# Mutations at the interface of a minibinder with an Avibacterium plasmid stabilisation protein

The target was the plasmid stabilisation system protein from Avibacterium.

Target sequence: MPAKKLEVTLPAIRQLDEILSSVSDYTGSLKSSEKLNSELQKVFQRIAFLPKIGKKRDDETRELFCRHYRIVYREYDDRVEIITVIHSRRKYPLLSS

Starting minibinder sequence: MSEKIIEKAKEIIEKISGLSIFGLAAIGLKNKVYSVAESGSKEELERAIKMLEEVIEYFEERAKKDKRYKILEKFLKELLKYLKELEKE

Predicted complex (target, then binder):
């Protein structure tokens, strides 16, 4: 079956920026951020091919993990949408904001 | 829709995607630009412009504190210029 279109919400874009820049800053190495970026891309593509692989949540979303990062997404008829990418130690759902 | 303007928008989104740590953040924008190119939909173009404006607002603030974001900001604004030109046609 073909992969669904993959979309990333603005909140998820902000979170990805924070994660990848933080990894680069802590390690002093762009290489570590590039590796995490590649791993996240592979997980996003898996979600696009197999939208039901994540654990179903109470709110019509699904989640799965890449390393210690929780990825929350929603499946639509024509696409999947990445909603949140946060460190697993952070509480989810995030409070109203 | 103008194929020449669409081609320039695609070139810019590919440059953005090649910026190391921003590649994943750019995937959503890239998919929207290519979807507009495929469909010719003015409604999709309007949604892509609205999203891009919000993305630019975020990265403008980042660029004030971190010079690594200056080139990303430049390319995002250039992309917006072409998408708005496309909207006027």
């Amino acid at each position: 079956m073909p992969a669904k279109k993959l979309e990333v919400t603005l909140p998820a874009i902000r979170q990805l920026d924070e994660i990848l820049s933080s990894v680069s800053d802590y390690t002093g190495s762009l290489k570590s951020s590039e590796k995490l970026n590649s791993e996240l891309q592979k997980v996003f593509q898996r979600i696009a091919f197999l939208p039901k692989i994540g654990k179903k949540r109470d709110d019509e979303t699904r989640e799965l993990f890449c390393r210690h990062y929780r990825i929350v997404y929603r499946e639509y008829d024509d696409r999947v949408e990445i909603i949140t990418v946060i460190h697993s130690r952070r509480k989810y759902p995030l409070l109203s904001s | 829709m103008s194929e020449k303007i669409i081609e320039k928008a695609k070139e810019i989104i590919e440059k953005i995607s090649g910026l190391s740590i921003f590649g994943l953040a750019a995937i959503g924008l890239k998919n929207k630009v290519y979807s507009v190119a495929e469909s010719g939909s003015k409604e999709e173009l309007e949604r892509a412009i609205k999203m891009l404006e919000e993305v630019i607002e975020y990265f403008e603030e980042r660029a004030k504190k971190d010079k690594r974001y200056k080139i990303l900001e430049k390319f995002l604004k250039e992309l917006l210029k072409y998408l708005k030109e496309l909207e006027k046609e």

All structures and changes in binding were computed, and none was measured in the laboratory.

## The surface around target Leu6, Leu10 and Ile13

The first candidate carried E54K in binder helix 3, where Glu54 rested against target Leu10. Computed binding was essentially unaltered, and the starting design was retained. Lys54 kept the same contact, suggesting that the sign of the charge mattered little here.

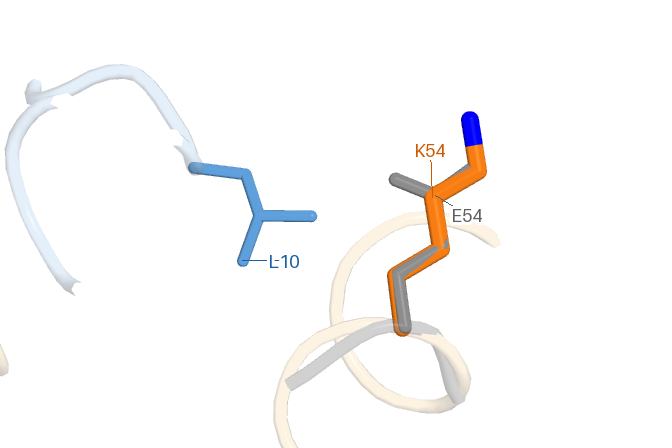
E54K beside target Leu10, with the old side chain in gray, the new one in orange and the target in blue. In every panel, a dashed line is a polar contact in that particular model; the text goes by what most predictions agree on, which may be fewer bonds.

F59W changed a helix 3 phenylalanine that lay against target Ile13 and Asp17. Predicted binding strength was far lower than for the starting design. The variant could not be placed reliably on the target; the larger indole may not have fitted the space available to the phenyl ring.

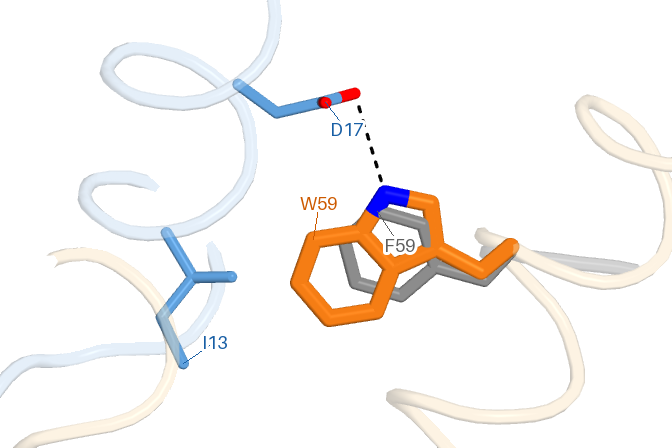
F59W with target Ile13 and Asp17.

I27V shortened a helix 2 side chain in contact with target Leu6. The prediction flagged little or no change in affinity, and the mutation was not kept. Val27 still reached Leu6, so the missing methylene appeared dispensable.

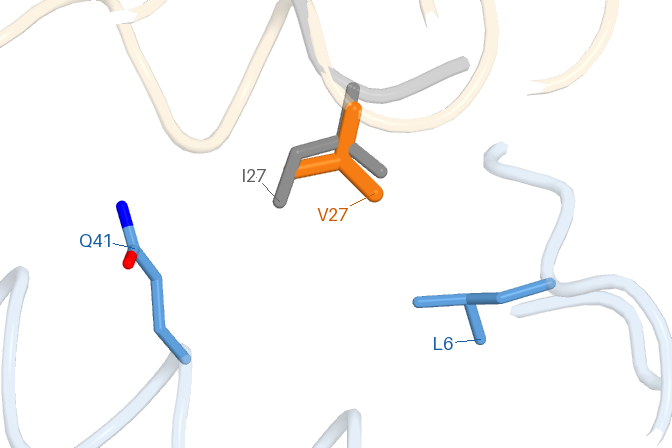
I27V with target Leu6 and Gln41.

## The rim of the interface

G23N/D66R combined mutations in helix 2 and a loop. Binder Gly23 only grazed target Asn37 and Gln41, while binder Asp66 had no consistent partner on the target. Tighter binding was computed, and this candidate became the best design so far. Asn23 formed a hydrogen bond to target Asn37, which lost its backbone hydrogen bond with binder Ser20, and Arg66 formed a salt bridge with target Asp25. Either new interaction could have contributed to the gain.

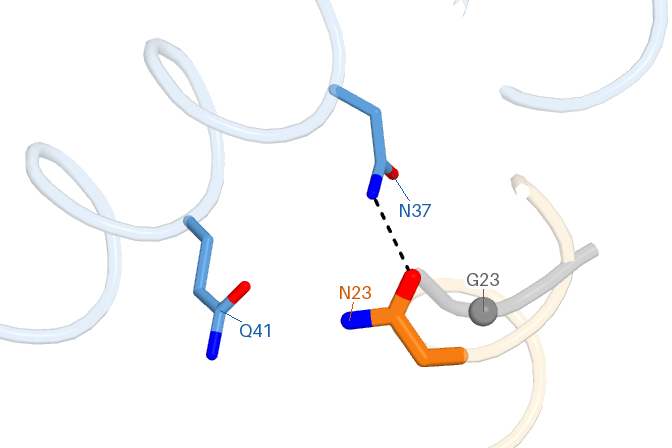
G23N with target Asn37 and Gln41.

N31Y replaced a helix 2 asparagine that hydrogen-bonded to the backbone of target Leu6. Modelled binding strength was lower than for the best design so far. Tyr31 lay against target Lys5 and Glu7 without that bond, suggesting that ring packing was a poor substitute for an amide paired with the target's strand.

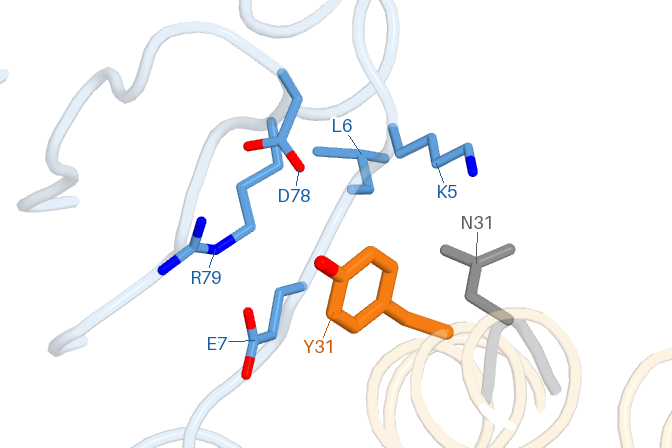
N31Y with target Lys5, Leu6 and Glu7.

E54F placed an aromatic ring where binder Glu54 touched target Leu10. The prediction pointed to a possible loss of affinity. Phe54 also touched Leu10, so the contacts did not explain the result. Since lysine had been tolerated, the position may prefer a flexible, polar side chain.

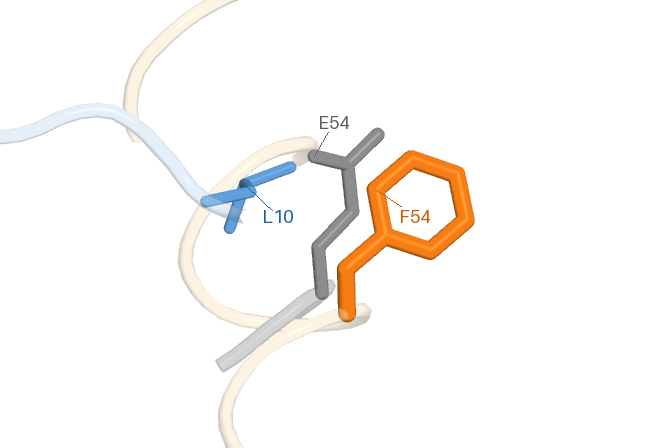
E54F with target Leu10.

N23A removed the binder amide that hydrogen-bonded to target Asn37. Computed binding was weaker. Ala23 only brushed target Asn37 and Gln41, and binder Ala25 lost contact with target Ile13, although binder Ser20 regained its backbone bond with Asn37. The asparagine side chain therefore seemed useful in its own right.

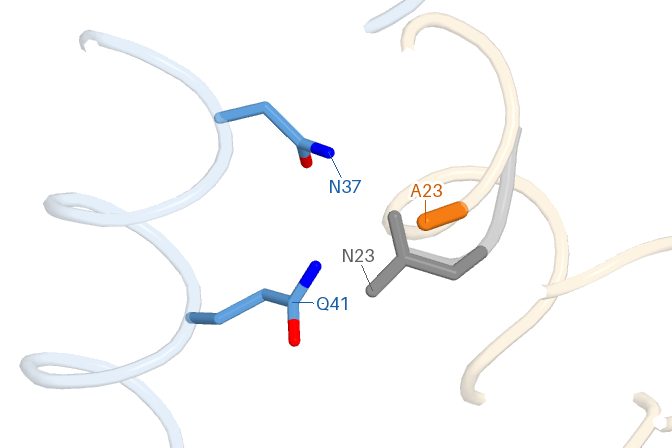
N23A with target Asn37 and Gln41.

S35Y/R68K altered Ser35 in helix 2, which scarcely reached target Lys5, and Arg68 in helix 4, which formed a salt bridge with target Asp25. Predicted binding strength fell below that of the best design so far. Tyr35 remained marginal, and Lys68 lost the bridge and only skimmed target Ser21. Elsewhere, binder Ile21 left target Ser33, while binder Ser20 and Tyr69 gained hydrogen bonds with target Asn37 and Ser21, respectively. The shorter reach of lysine was a plausible cause, but neither mutation was tested alone.

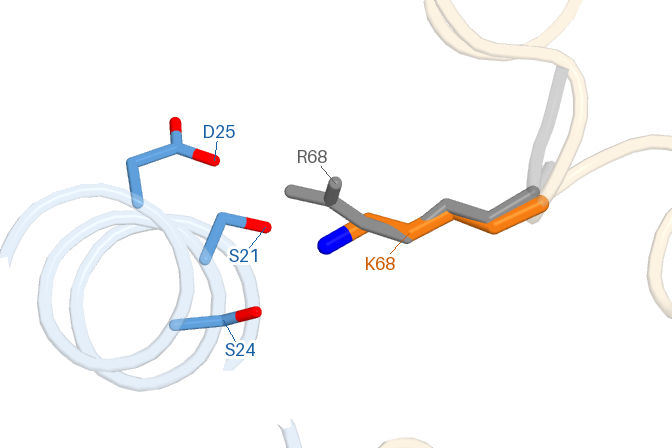
R68K with target Ser21, Ser24 and Asp25.

N23D/R66N changed the binder residues that supplied a hydrogen bond to target Asn37 and a salt bridge to target Asp25. The prediction flagged a possible drop in affinity. Asp23 preserved the hydrogen bond, whereas Asn66 made no lasting contact. Loss of the salt bridge could account for the result, although a cost from the new charge at position 23 could not be excluded.

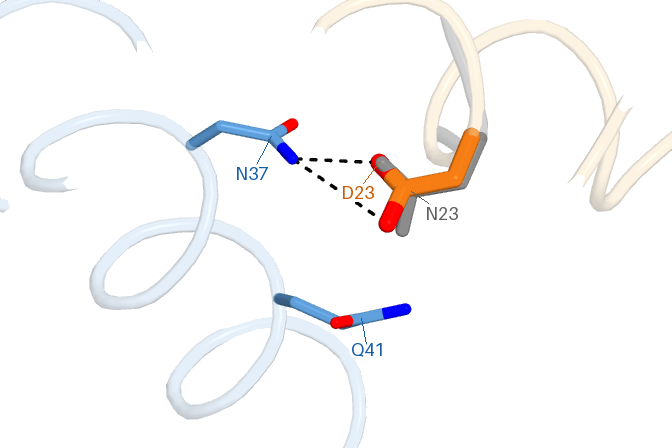
N23D with target Asn37 and Gln41.

## The helical face around target Asp17 and Asn37

L24F enlarged a helix 2 leucine that nestled against target Leu16, Asn37, Leu40, Gln41 and Phe44. Binding was computed to be tighter, and L24F joined G23N/D66R in the best design so far. Phe24 occupied a shifted patch formed by target Ile13, Leu16, Asp17 and Leu20. Binder Ser20 recovered its backbone bond with target Asn37, while binder Ala25 lost its packing against target Ile13. The broad ring probably covered this largely hydrophobic patch well.

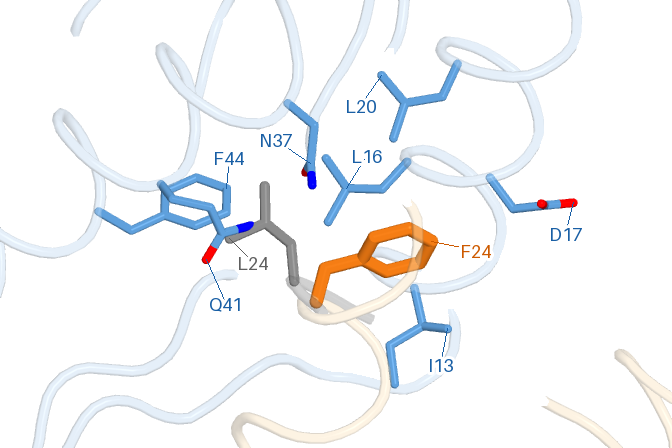
L24F with target Ile13, Leu16, Asp17, Leu20, Asn37, Gln41 and Phe44.

In S20M/E54F, the original loop residue Ser20 touched and hydrogen-bonded to target Glu34 and shared a backbone bond with target Asn37; binder Glu54 touched target Leu10. Modelled binding strength was far below that of the best design so far. Met20 kept the packing and backbone bond but lost the hydrogen bond to Glu34, and Phe54 stayed on Leu10. Binder Asn23 gained a bond to target Gln41, while binder Ile21 and Arg68 lost contacts with target Glu34 and Ser24, respectively. E54F had been unfavorable alone, so removal of the serine hydroxyl may have been only part of the cause.

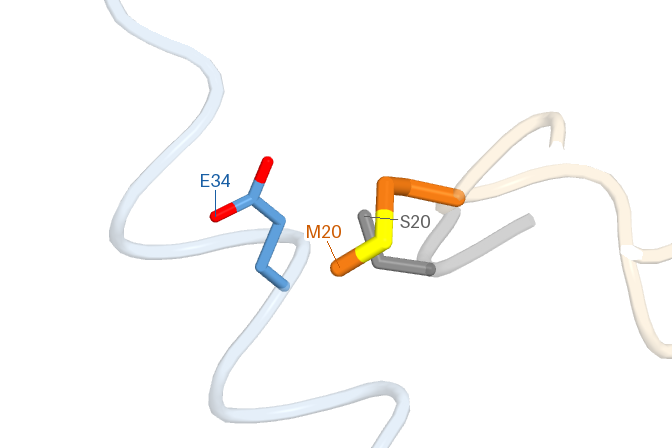
S20M with target Glu34.

F24P/Y58R replaced binder Phe24, seated on target Ile13, Leu16, Asp17 and Leu20, and Tyr58 in helix 3, which lay against target Arg14 and Asp17 and hydrogen-bonded to the latter. The prediction flagged a large loss of affinity. No dependable bound arrangement emerged. Proline may have distorted helix 2, and arginine may have been repelled by target Arg14, but these effects could not be separated.

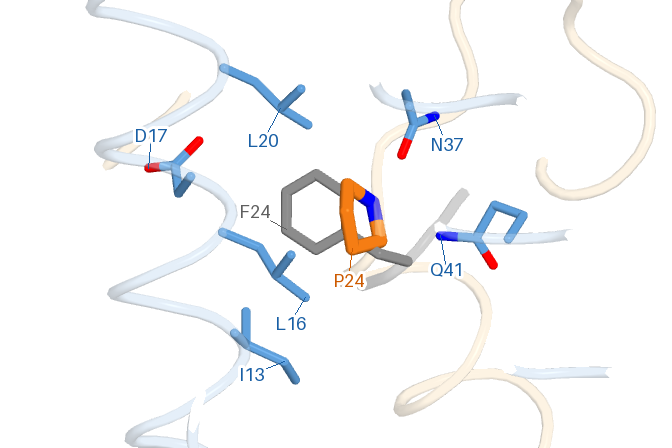
F24P with target Ile13, Leu16, Asp17 and Leu20.

R62F exchanged a helix 3 arginine that formed a salt bridge with target Asp17 and a hydrogen bond with target Ser21. Much weaker binding was computed. The binder's placement became uncertain, probably because phenylalanine could supply neither polar interaction.

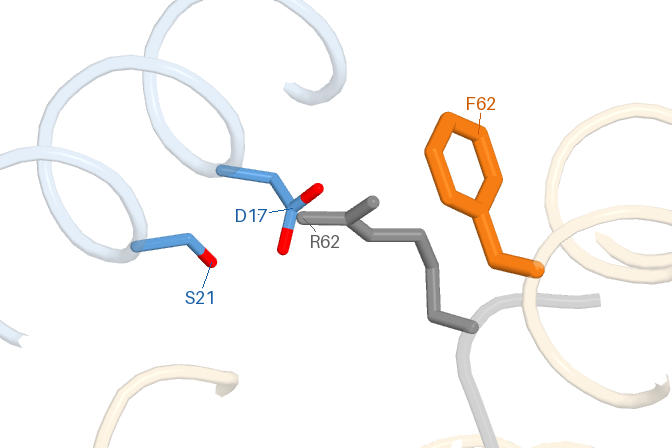
R62F with target Asp17 and Ser21.

N23R put a long, charged side chain where binder Asn23 hydrogen-bonded to target Asn37. Predicted binding strength was far lower than for the best design so far. Arg23 made only glancing contact with target Asn37 and Gln41. Alanine had also lost the bond, at a smaller cost in an earlier design, so bulk or charge may have added a penalty.

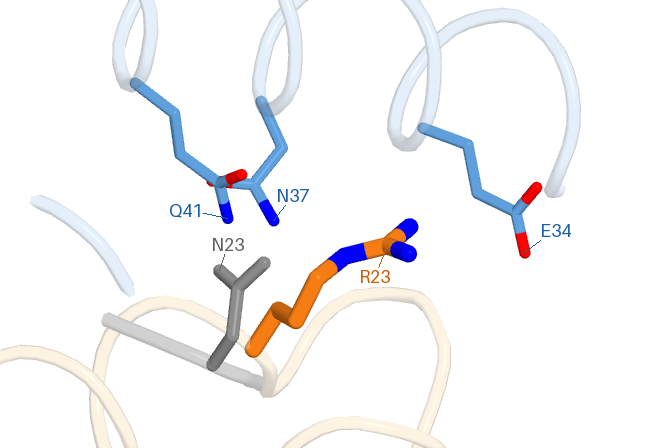
N23R with target Glu34, Asn37 and Gln41.

Y58F/Y69R changed tyrosines in helices 3 and 4 that each touched and hydrogen-bonded to target Asp17; Tyr58 also touched target Arg14. The prediction indicated a large drop in affinity. Phe58 kept the packing without the bond, while Arg69 formed a salt bridge with target Asp17 and a hydrogen bond with target Ser21. Binder Arg62 lost its own bond to Ser21 and gained a bridge to target Glu18, and binder Asn23 gained a bond to target Gln41. The added polar contacts apparently could not replace the tyrosine arrangement around Asp17, although the share of each mutation was unresolved.

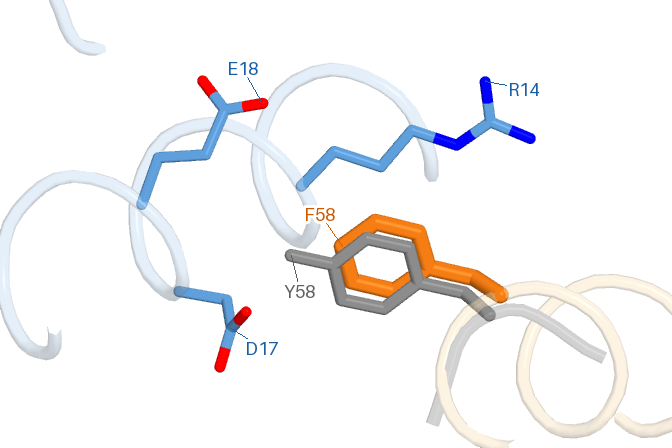
Y58F with target Arg14, Asp17 and Glu18.

## Target Leu30 and the neighboring helical surface

I21L moved the branch point of a binder loop side chain that contacted target Ser33 and Glu34. Computed binding was tighter, and the mutation was carried into the best design so far. Leu21 kept those contacts and also reached target Leu30. Binder Asn31 gained packing against target Lys5, and binder Arg68 gained a hydrogen bond to target Ser21. Branching farther from the backbone probably let leucine meet a hydrophobic partner that isoleucine had missed.

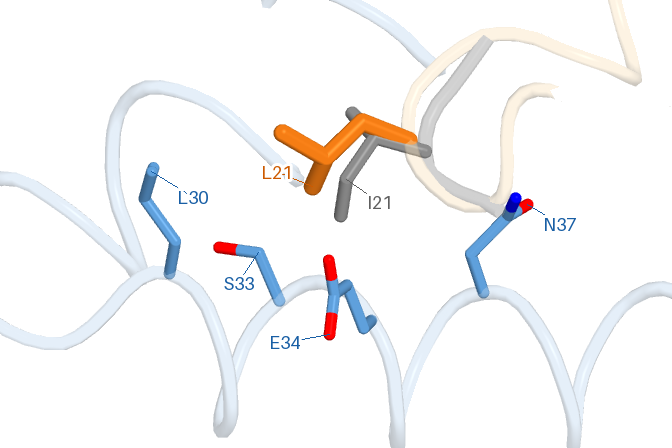
I21L with target Leu30, Ser33, Glu34 and Asn37.

N23M/A25E altered helix 2 at Asn23, which hydrogen-bonded to target Asn37, and at Ala25, which lightly touched target Ile13. Modelled binding strength fell far below that of the best design so far. Met23 lost the bond and leaned on target Gln41, while Glu25 contacted Ile13 with its charge close to target Asp17. Binder Phe24 shifted from target Ile13 and Asp17 toward Leu40, Gln41 and Phe44, and binder Ser20 lost packing against target Glu34. The missing bond, charge repulsion and displaced ring could each have contributed.

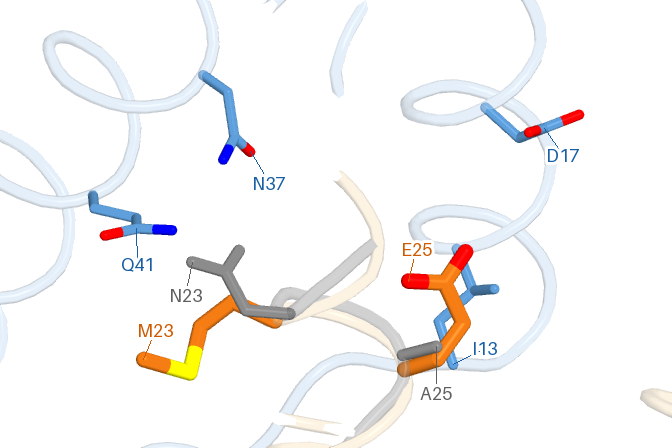
N23M/A25E with target Ile13, Asp17, Asn37 and Gln41.

Y58K replaced the binder tyrosine that rested on target Arg14 and Asp17 and hydrogen-bonded to Asp17. The prediction flagged a large loss of affinity. The complex was too uncertain for new contacts to be assigned. A positive charge near Asp17 was apparently no substitute for the ring and hydroxyl, perhaps partly because target Arg14 was also close.

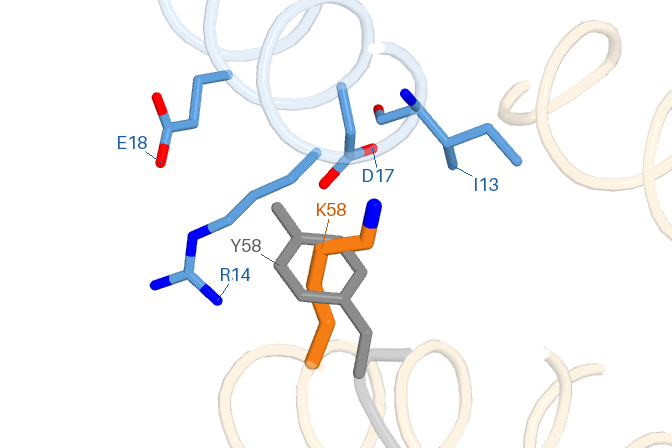
Y58K with target Ile13, Arg14, Asp17 and Glu18.

## The complete interface

The best design overall carried I21L/G23N/L24F/D66R. It was predicted to bind far more strongly than the starting design, with a confidently modelled interface.

Final minibinder sequence: MSEKIIEKAKEIIEKISGLSLFNFAAIGLKNKVYSVAESGSKEELERAIKMLEEVIEYFEERAKKRKRYKILEKFLKELLKYLKELEKE

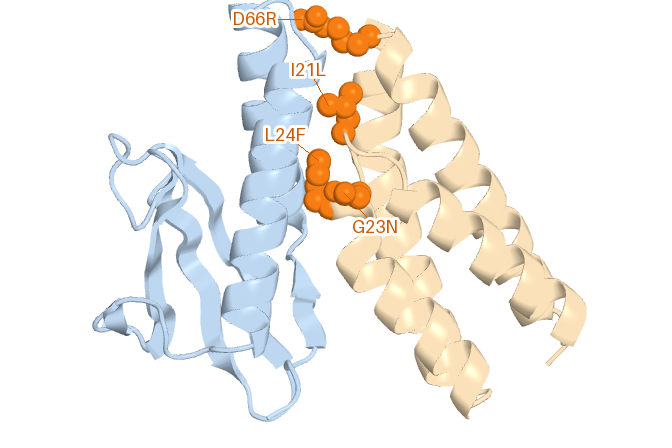
The final complex, with the target in pale blue, the binder in pale orange and the side chains that differ from the start as orange spheres.

The predictions favored a binder that surrounded target Asp17 with hydrogen bonds from Tyr58 and Tyr69, a salt bridge from Arg62 and packing from Phe59. Every candidate that altered this group fared far worse, although Tyr69 was changed only together with Tyr58. They also favored hydrophobic side chains of particular shapes: phenylalanine at binder position 24 against target Ile13, Leu16 and Leu20, leucine at 21 against target Leu30, and isoleucine or valine at 27 against target Leu6.

At the rim, the predictions preferred compact amides, with binder Asn23 bonding to target Asn37 and binder Asn31 to the backbone of target Leu6. Binder Ser20 beside target Glu34, and binder Arg66 and Arg68 near target Ser21, Ser24 and Asp25, were supported only by paired mutations. Binder position 54 accepted either glutamate or lysine.

The changes to avoid, according to the predictions, were aromatic rings in place of the polar residues at binder positions 31, 54 and 62, tryptophan at 59, lysine at 58, and alanine or arginine at 23. On less direct evidence, the same applied to proline in helix 2 and an acidic side chain near target Asp17.